Sequence edits in an antibody Fv modelled against a Colletotrichum ToxB-like protein

The target is a ToxB-like N-terminal ascomycota domain-containing protein from the Colletotrichum gloeosporioides species complex: MRATLLVILTTCFAGVTIAQQTACQIELLNINQEVVDSVCIPCDSTRAMRDATAPHGAVNYQVHVDSNCGVGLDRGNLVNGATFRSAGPCTP

The starting binder is an Fv with heavy and light variable domains: VH: EVKLEESGAELVRPGASVTLSCAASGYTFTKSSLHWVKQPPVGGLEWIGTLDPLKGYKAYNQNFKGRATLTADKSSSTAYMELRSLTSEDSAVYYCTRDVFKYDDGESYFYIDYWGQGTSVTVSS VL: DIQMTQSPSSLSASLGGKVTITCQSSQDIDGWVGWYQHKPGKGPRLLIHYASRLHPDIPSRFSGSGSGRDYSFSISNLEPEDTATYYCLQSLSSPYTFGAGTKLELK

This is the structural model for those sequences.
Amino acid sequence: MRATLLVILTTCFAGVTIAQQTACQIELLNINQEVVDSVCIPCDSTRAMRDATAPHGAVNYQVHVDSNCGVGLDRGNLVNGATFRSAGPCTP
Amino acid sequence: EVKLEESGAELVRPGASVTLSCAASGYTFTKSSLHWVKQPPVGGLEWIGTLDPLKGYKAYNQNFKGRATLTADKSSSTAYMELRSLTSEDSAVYYCTRDVFKYDDGESYFYIDYWGQGTSVTVSS
Amino acid sequence: DIQMTQSPSSLSASLGGKVTITCQSSQDIDGWVGWYQHKPGKGPRLLIHYASRLHPDIPSRFSGSGSGRDYSFSISNLEPEDTATYYCLQSLSSPYTFGAGTKLELK
């Protein structure tokens, strides 16, 4: 039996709010600190992200977000001075 | 030559667990993630999950989360999938696959490029 | 989760002919589609990755195209060895998902 985490919607109901964040907004920045891709990625999942501004052709990254919203690459390394930044919780 | 050698056929009873292995050779084990895929006797392919053997991160299909555990042994270049609480619906062929990072036409890409031969699991009472 | 709707489920075709198989995703997948050939007793074989990129050593009579949610795969100059089941796979985000498959028979 699987455990399905409740997808949380923050709603403006009188007296009831359910807020639980299971995803993180991940930004990919180029060497000039410009955001070149931004995706809301669920925790414990993987998602392709793309730097289309790279000087020798687009660079694609397979990004993993762990259970603590830590960000890493499945394979390869950041190139061309690119970095990742977590922009906090999000709703997918 | 890339090889993913999967373990032999399994016959098990409902409620039991099985651990399947996938021995990799012909490439640097920690430079590729491994995926597991289910093919039931009737029907198509279902992705189970992935494991990065270098960093240890994992992602699972929700249908298998809590029942499947992916691990790897870097020293033997072998990936494992444990599947627990088996039912007859788990009777299938299970593939391990390699996910590669490649530079192609001036751009980088990643994709599943090689599949093992599959391991047959039969769950019967 | 991203669903991949593959059609047709089966088809028959003549040697030397051409077939086209389609996959439609439930959301935009930005070309993250692979096409696989599967024959009994073997693991699937990668033909096309990233929608249109031919994998090394795959004959150019295999082709792929598409964008957004709509992707196509074609085999021209059909040969007897093309009898197989073909699958699309999206790899934009986990869980990765396959189309239901297309069984191709040469007559």

The site is formed mainly by target strands, within residues 44–50, 56–64 and 71–77. At the start, the heavy chain meets R50, the stretch around N60 and the segment from L73 to R75, while light CDR-L3 lies along T46 to A48. Numbering is sequential along each chain. Binder residues are marked heavy or light, and unmarked residues belong to the target.

All structures and outcomes are computed, with each edit's effect inferred from a predicted complex rather than measured. Each mutant is built on and compared with the reference, the best design up to that point.

Carrying heavy S33→F, the binder is predicted to attach about as firmly as before. The serine in CDR-H1 hydrogen bonds to R75, whereas the phenylalanine rests against D74 and R75. Heavy K55 and heavy D99 each lose a hydrogen bond while other contacts form, so gains and losses may cancel. The reference is unchanged.

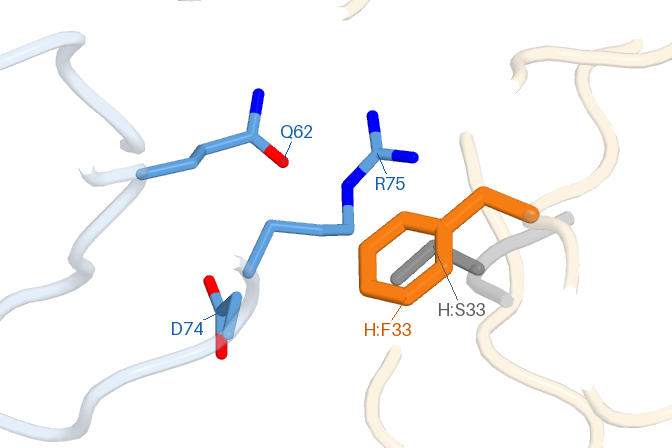
Heavy S33→F beside Q62, D74 and R75, with the old side chain in gray, the new one in orange and target residues in blue. Dashes in these pictures mark polar contacts in a single prediction; the text follows the consensus of the predictions, so the two can differ.

The heavy K55→Y + heavy S108→L + light S94→H mutant shows sharply reduced binding in the prediction. The original residues hydrogen bond to the backbone at L73, N60 and T46, respectively, and the mutant cannot be placed reliably on the target. Bulkier groups may crowd these close approaches, but no single edit can be blamed. None is kept.

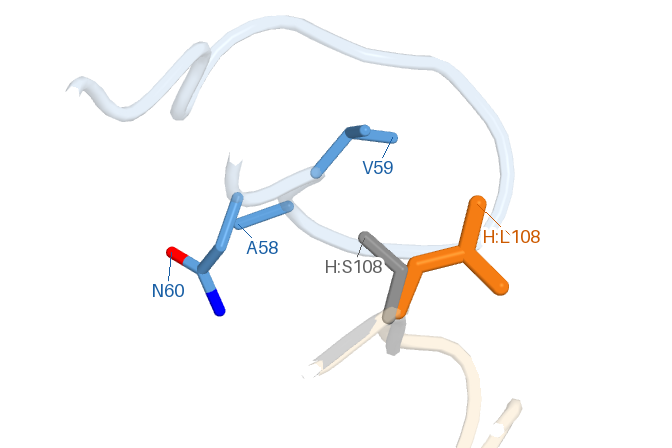
Heavy S108→L with target A58, V59 and N60.

The light Y96→F mutant shows better predicted binding. Removing the hydroxyl ends a hydrogen bond to Q62, and the ring now lies against T46. Heavy D99 also loses its bond to Q62, while heavy F101 gains contact with G76. Polar bonds to Q62 thus appear dispensable, and a nonpolar ring may sit more comfortably near the threonine's methyl group. This mutant becomes the reference.

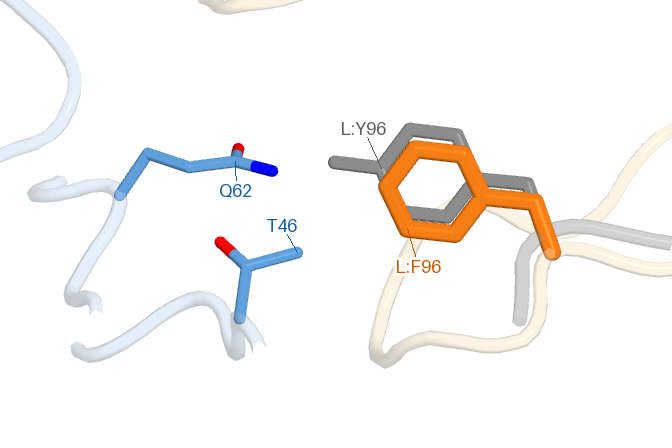
Light Y96→F with target T46 and Q62.

With heavy D52→S, the binder is expected to attach more firmly. In the reference, this CDR-H2 aspartate forms a salt bridge with R75 but also sits close to the like-charged D74. Serine gives up the bridge, contacts D74 and hydrogen bonds to its backbone, and heavy Y57 regains contact with L73. Relief of charge repulsion probably outweighs the lost ion pair. The edit is carried forward alongside light F96.

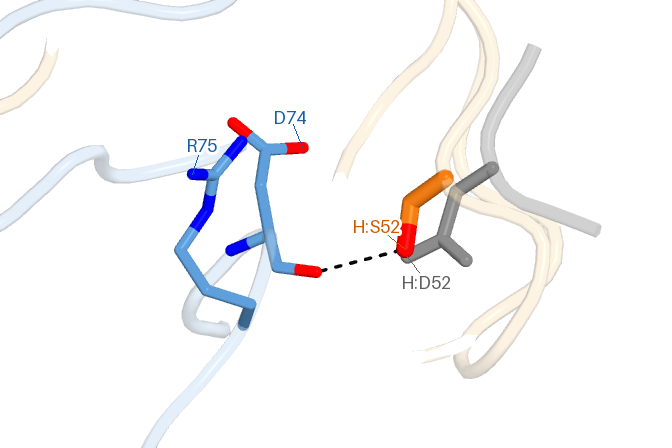
Heavy D52→S with target D74 and R75.

The light S94→L mutant has greatly reduced binding in the model. The serine in CDR-L3 holds the T46 backbone through both its main chain and its hydroxyl, and with leucine no dependable binding arrangement emerges. Leucine cannot supply the side-chain bond and may be too large to let the two backbones meet. The serine stays.

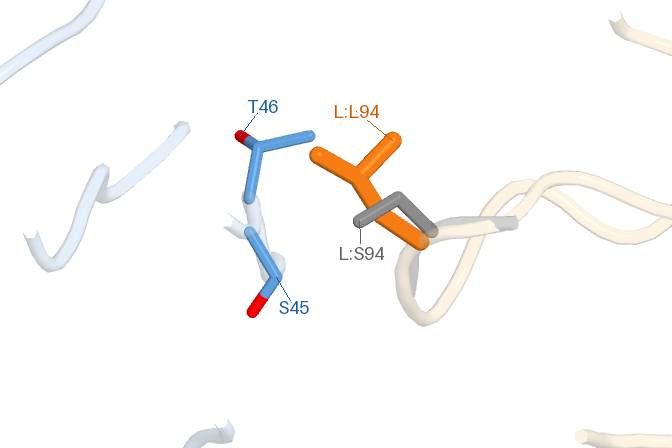
Light S94→L laid onto the reference pose, with target S45 and T46.

The light L92→I mutant shows essentially unchanged predicted binding. Both residues lean on R47 and make a backbone-to-backbone hydrogen bond with A48. That bond needs no particular side-chain group, and either isomer seems able to cover the aliphatic part of the arginine. The reference keeps its leucine.

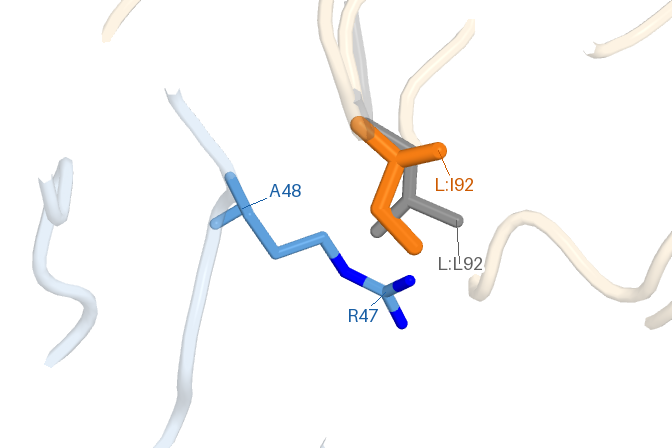
Light L92→I with target R47 and A48.

Carrying heavy S33→D, the binder is predicted to attach far less firmly. Aspartate turns the hydrogen bond to R75 into a salt bridge, but brings a negative charge close to D74. The binder shifts, losing the bond from heavy S52 to D74 and the contacts of heavy Y57 with L73 and light F96 with T46. Since phenylalanine is tolerated here, charge is a likelier cause than size, echoing heavy position 52. The edit is dropped.

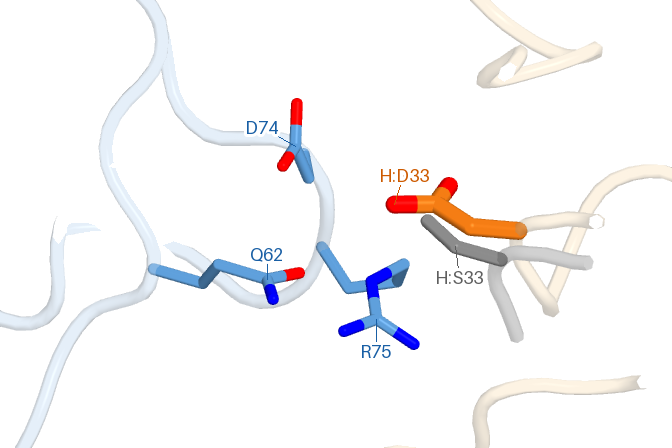
Heavy S33→D with target Q62, D74 and R75.

The heavy D99→G mutant shows strongly reduced binding in the prediction. The aspartate at the base of CDR-H3 forms a salt bridge with R75, while glycine makes no lasting contact. Heavy S33 also loses its bond to R75 and heavy S52 lets go of D74, despite new R75 contacts from heavy K31 and heavy F101. This acid, which has no close encounter with D74, probably positions the arginine for its neighbors, although glycine may also loosen the loop. The aspartate is retained.

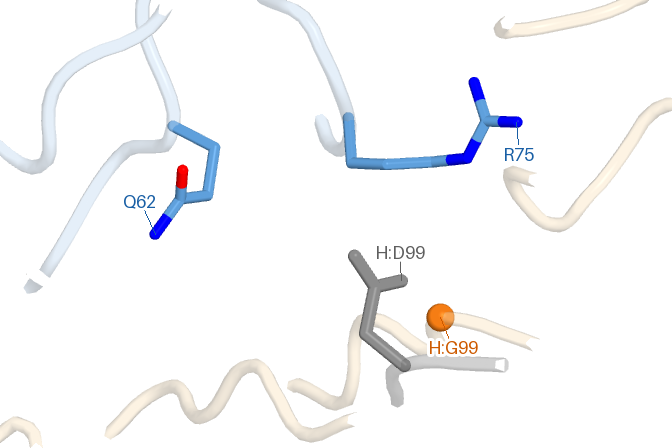
Heavy D99→G with target Q62 and R75.

The heavy V100→A mutant shows about the same predicted binding. Both side chains only graze R75, so trimming the valine removes little. The heavy D99 backbone gains a bond to R75, and the salt bridge from heavy E107 to R50 disappears without a net penalty. The reference stands.

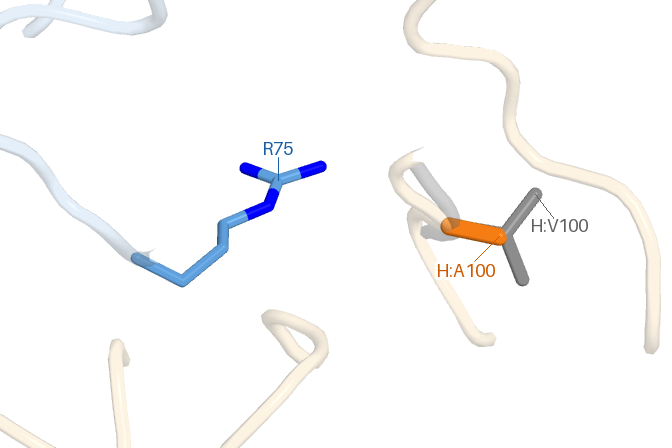
Heavy V100→A with target R75.

With heavy E107→L, the binder is expected to attach much more weakly. The glutamate in CDR-H3 pairs with R50 and lies over G57 and A58, whereas leucine merely brushes A58 and N60. Light D30 picks up a salt bridge to R50 without rescuing the result. Because the previous mutant tolerates losing the glutamate's bridge, the cost probably also reflects lost packing or a nonpolar group in polar surroundings. The edit is not kept.

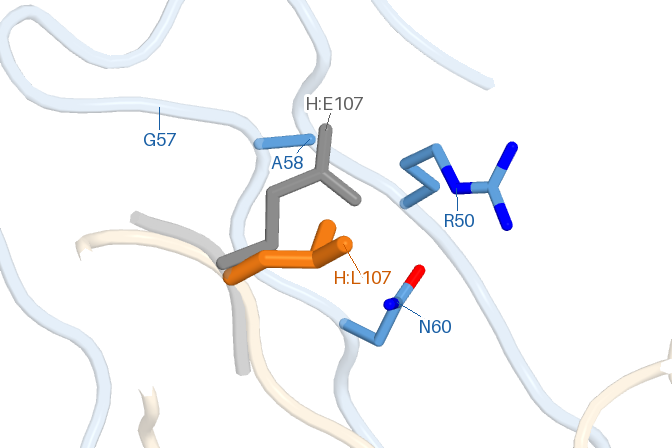
Heavy E107→L with target R50, G57, A58 and N60.

The heavy Y103→F mutant leaves modelled binding largely unchanged. The tyrosine hydrogen bonds to the backbone of H56, in a target loop, and phenylalanine has no persistent contact. The bond seems to add little, perhaps because water can replace it at the edge of the site. The tyrosine remains.

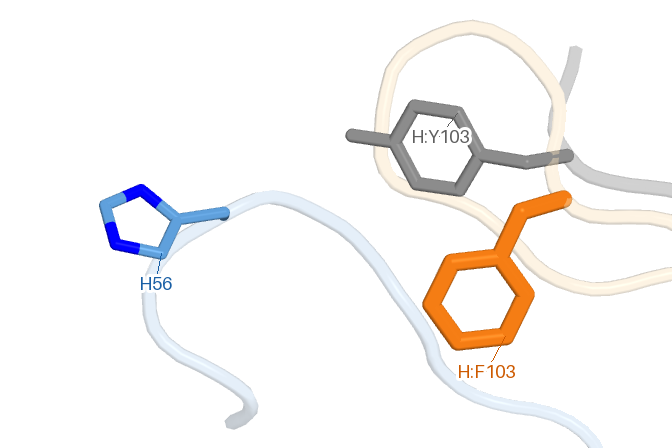
Heavy Y103→F with target H56.

The heavy F110→Y + light L92→Y + light S93→D mutant shows far poorer predicted binding. In the reference, heavy F110 is nestled among N60, Y61, Q62 and R75, and both light residues lie against R47. The mutant's placement is too uncertain for new contacts to be assigned. An added hydroxyl or larger ring could disturb these fits, and an acid introduced near R47 does not save the combination, but the individual effects are unresolved. All three edits are discarded.

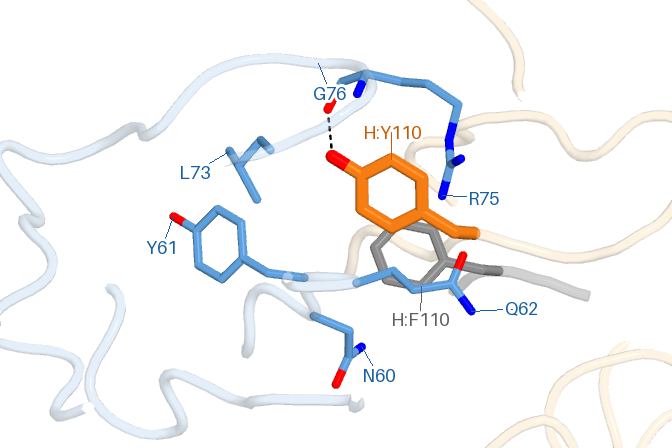
Heavy F110→Y with target N60, Y61, Q62, L73, R75 and G76.

Carrying heavy A59→S, the binder is predicted to attach with roughly equal firmness. The alanine in CDR-H2 touches S45, and serine instead hydrogen bonds to the D44 backbone. Heavy F110 trades contact with R75 for A48, while heavy F101 moves onto R75. Either small residue appears adequate, and the reference is unchanged.

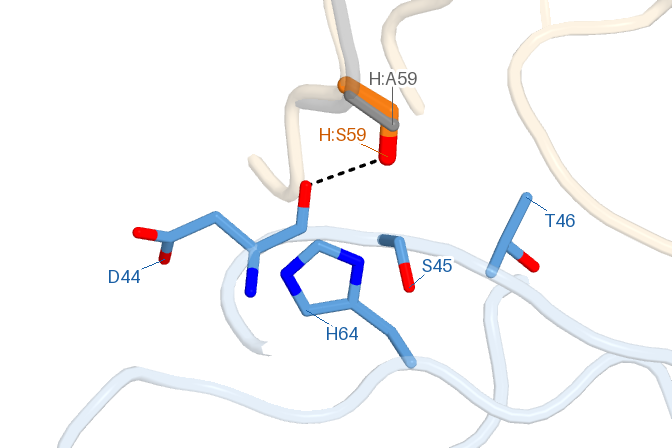
Heavy A59→S with target D44, S45, T46 and H64.

The heavy S108→T + heavy F110→N + light L92→T mutant has severely reduced binding in the model. Heavy S108 normally bonds to A58 and N60, while heavy F110 and light L92 supply nonpolar packing. No credible complex is obtained. Replacing both hydrophobic residues with smaller polar ones could leave gaps, and the branched threonine at heavy 108 could hinder backbone pairing, but these possibilities cannot be separated. None of the edits is retained.

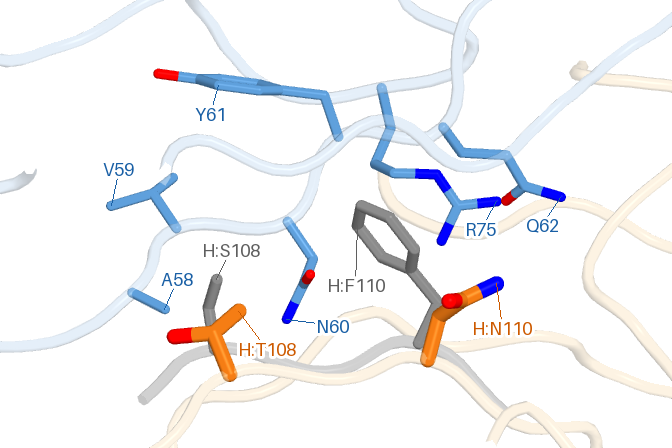
Heavy F110→N and heavy S108→T laid onto the reference pose, with target A58, V59, N60, Y61, Q62 and R75.

The heavy S52→Y mutant shows poorer predicted binding. Tyrosine preserves the serine's contact and backbone hydrogen bond with D74 and adds packing against R75, so the contacts do not explain the decline. Taken with the aspartate result, it suggests that this position suits a residue that is both small and uncharged. The serine stays.

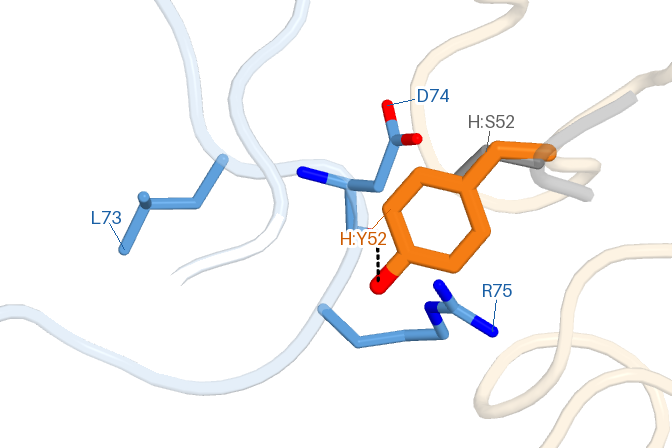
Heavy S52→Y with target L73, D74 and R75.

With heavy K55→R + heavy F101→Y + light S94→T, the binder is expected to attach more firmly. Arginine keeps the lysine's bond to the L73 backbone and, with its additional donors, reaches the G76 backbone and N77. Heavy F101 only skims N60 and R75, whereas tyrosine bonds to the N60 backbone and rests on R75. Threonine preserves both bonds to T46, consistent with a need for a small hydroxyl-bearing residue at light 94. Heavy K31 and heavy L54 also engage R75 and heavy E107 bonds to N60, while heavy A59 and light F96 lose contact with S45 and T46. The gain belongs to the three edits together, and all are kept.

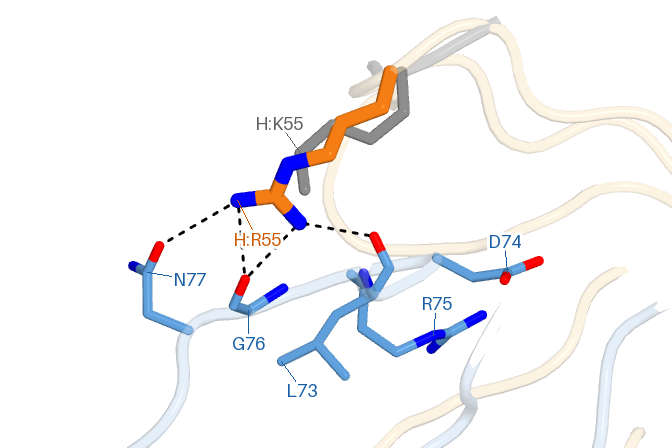
Heavy K55→R with target L73, D74, R75, G76 and N77.

This mutant is the best design overall, with a confidently modelled interface and far better predicted binding than the start. It carries heavy D52→S + heavy K55→R + heavy F101→Y + light S94→T + light Y96→F: VH: EVKLEESGAELVRPGASVTLSCAASGYTFTKSSLHWVKQPPVGGLEWIGTLSPLRGYKAYNQNFKGRATLTADKSSSTAYMELRSLTSEDSAVYYCTRDVYKYDDGESYFYIDYWGQGTSVTVSS VL: DIQMTQSPSSLSASLGGKVTITCQSSQDIDGWVGWYQHKPGKGPRLLIHYASRLHPDIPSRFSGSGSGRDYSFSISNLEPEDTATYYCLQSLSTPFTFGAGTKLELK

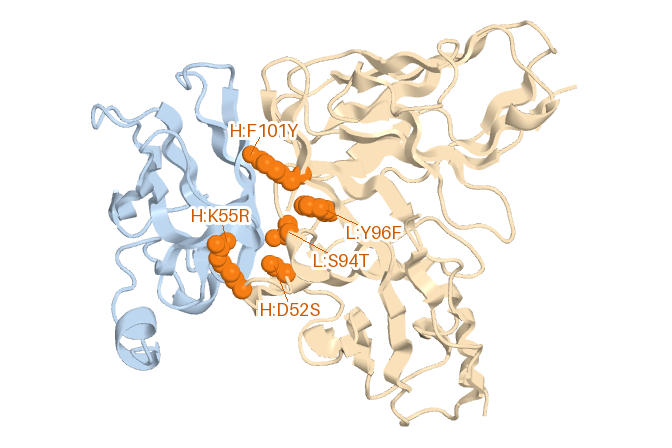
The final complex, with the target in pale blue, the binder in pale orange and side chains that differ from the start as orange spheres.

The predictions favor a binder that surrounds R75 without placing negative charge beside D74. That means an aspartate at heavy 99, an uncharged residue at heavy 33 and a small neutral one at heavy 52. They also favor glutamate at heavy 107 near R50, phenylalanine over tyrosine at light 96, and serine or threonine at light 94 against the T46 backbone. Arginine at heavy 55 and tyrosine at heavy 101 add backbone bonds, though they are supported only in combination.

Heavy S108 pairing with A58 and N60, heavy F110 packing around Y61, and leucine or isoleucine at light 92 against R47 complete the modelled interface. The two heavy positions are changed only in combinations, so their exact requirements remain uncertain. Heavy 59, 100 and 103 tolerate conservative edits. The changes to avoid, as predicted, are acids next to D74, loss of the acid at heavy 99, leucine at heavy 107, and bulky side chains at heavy 52 or light 94.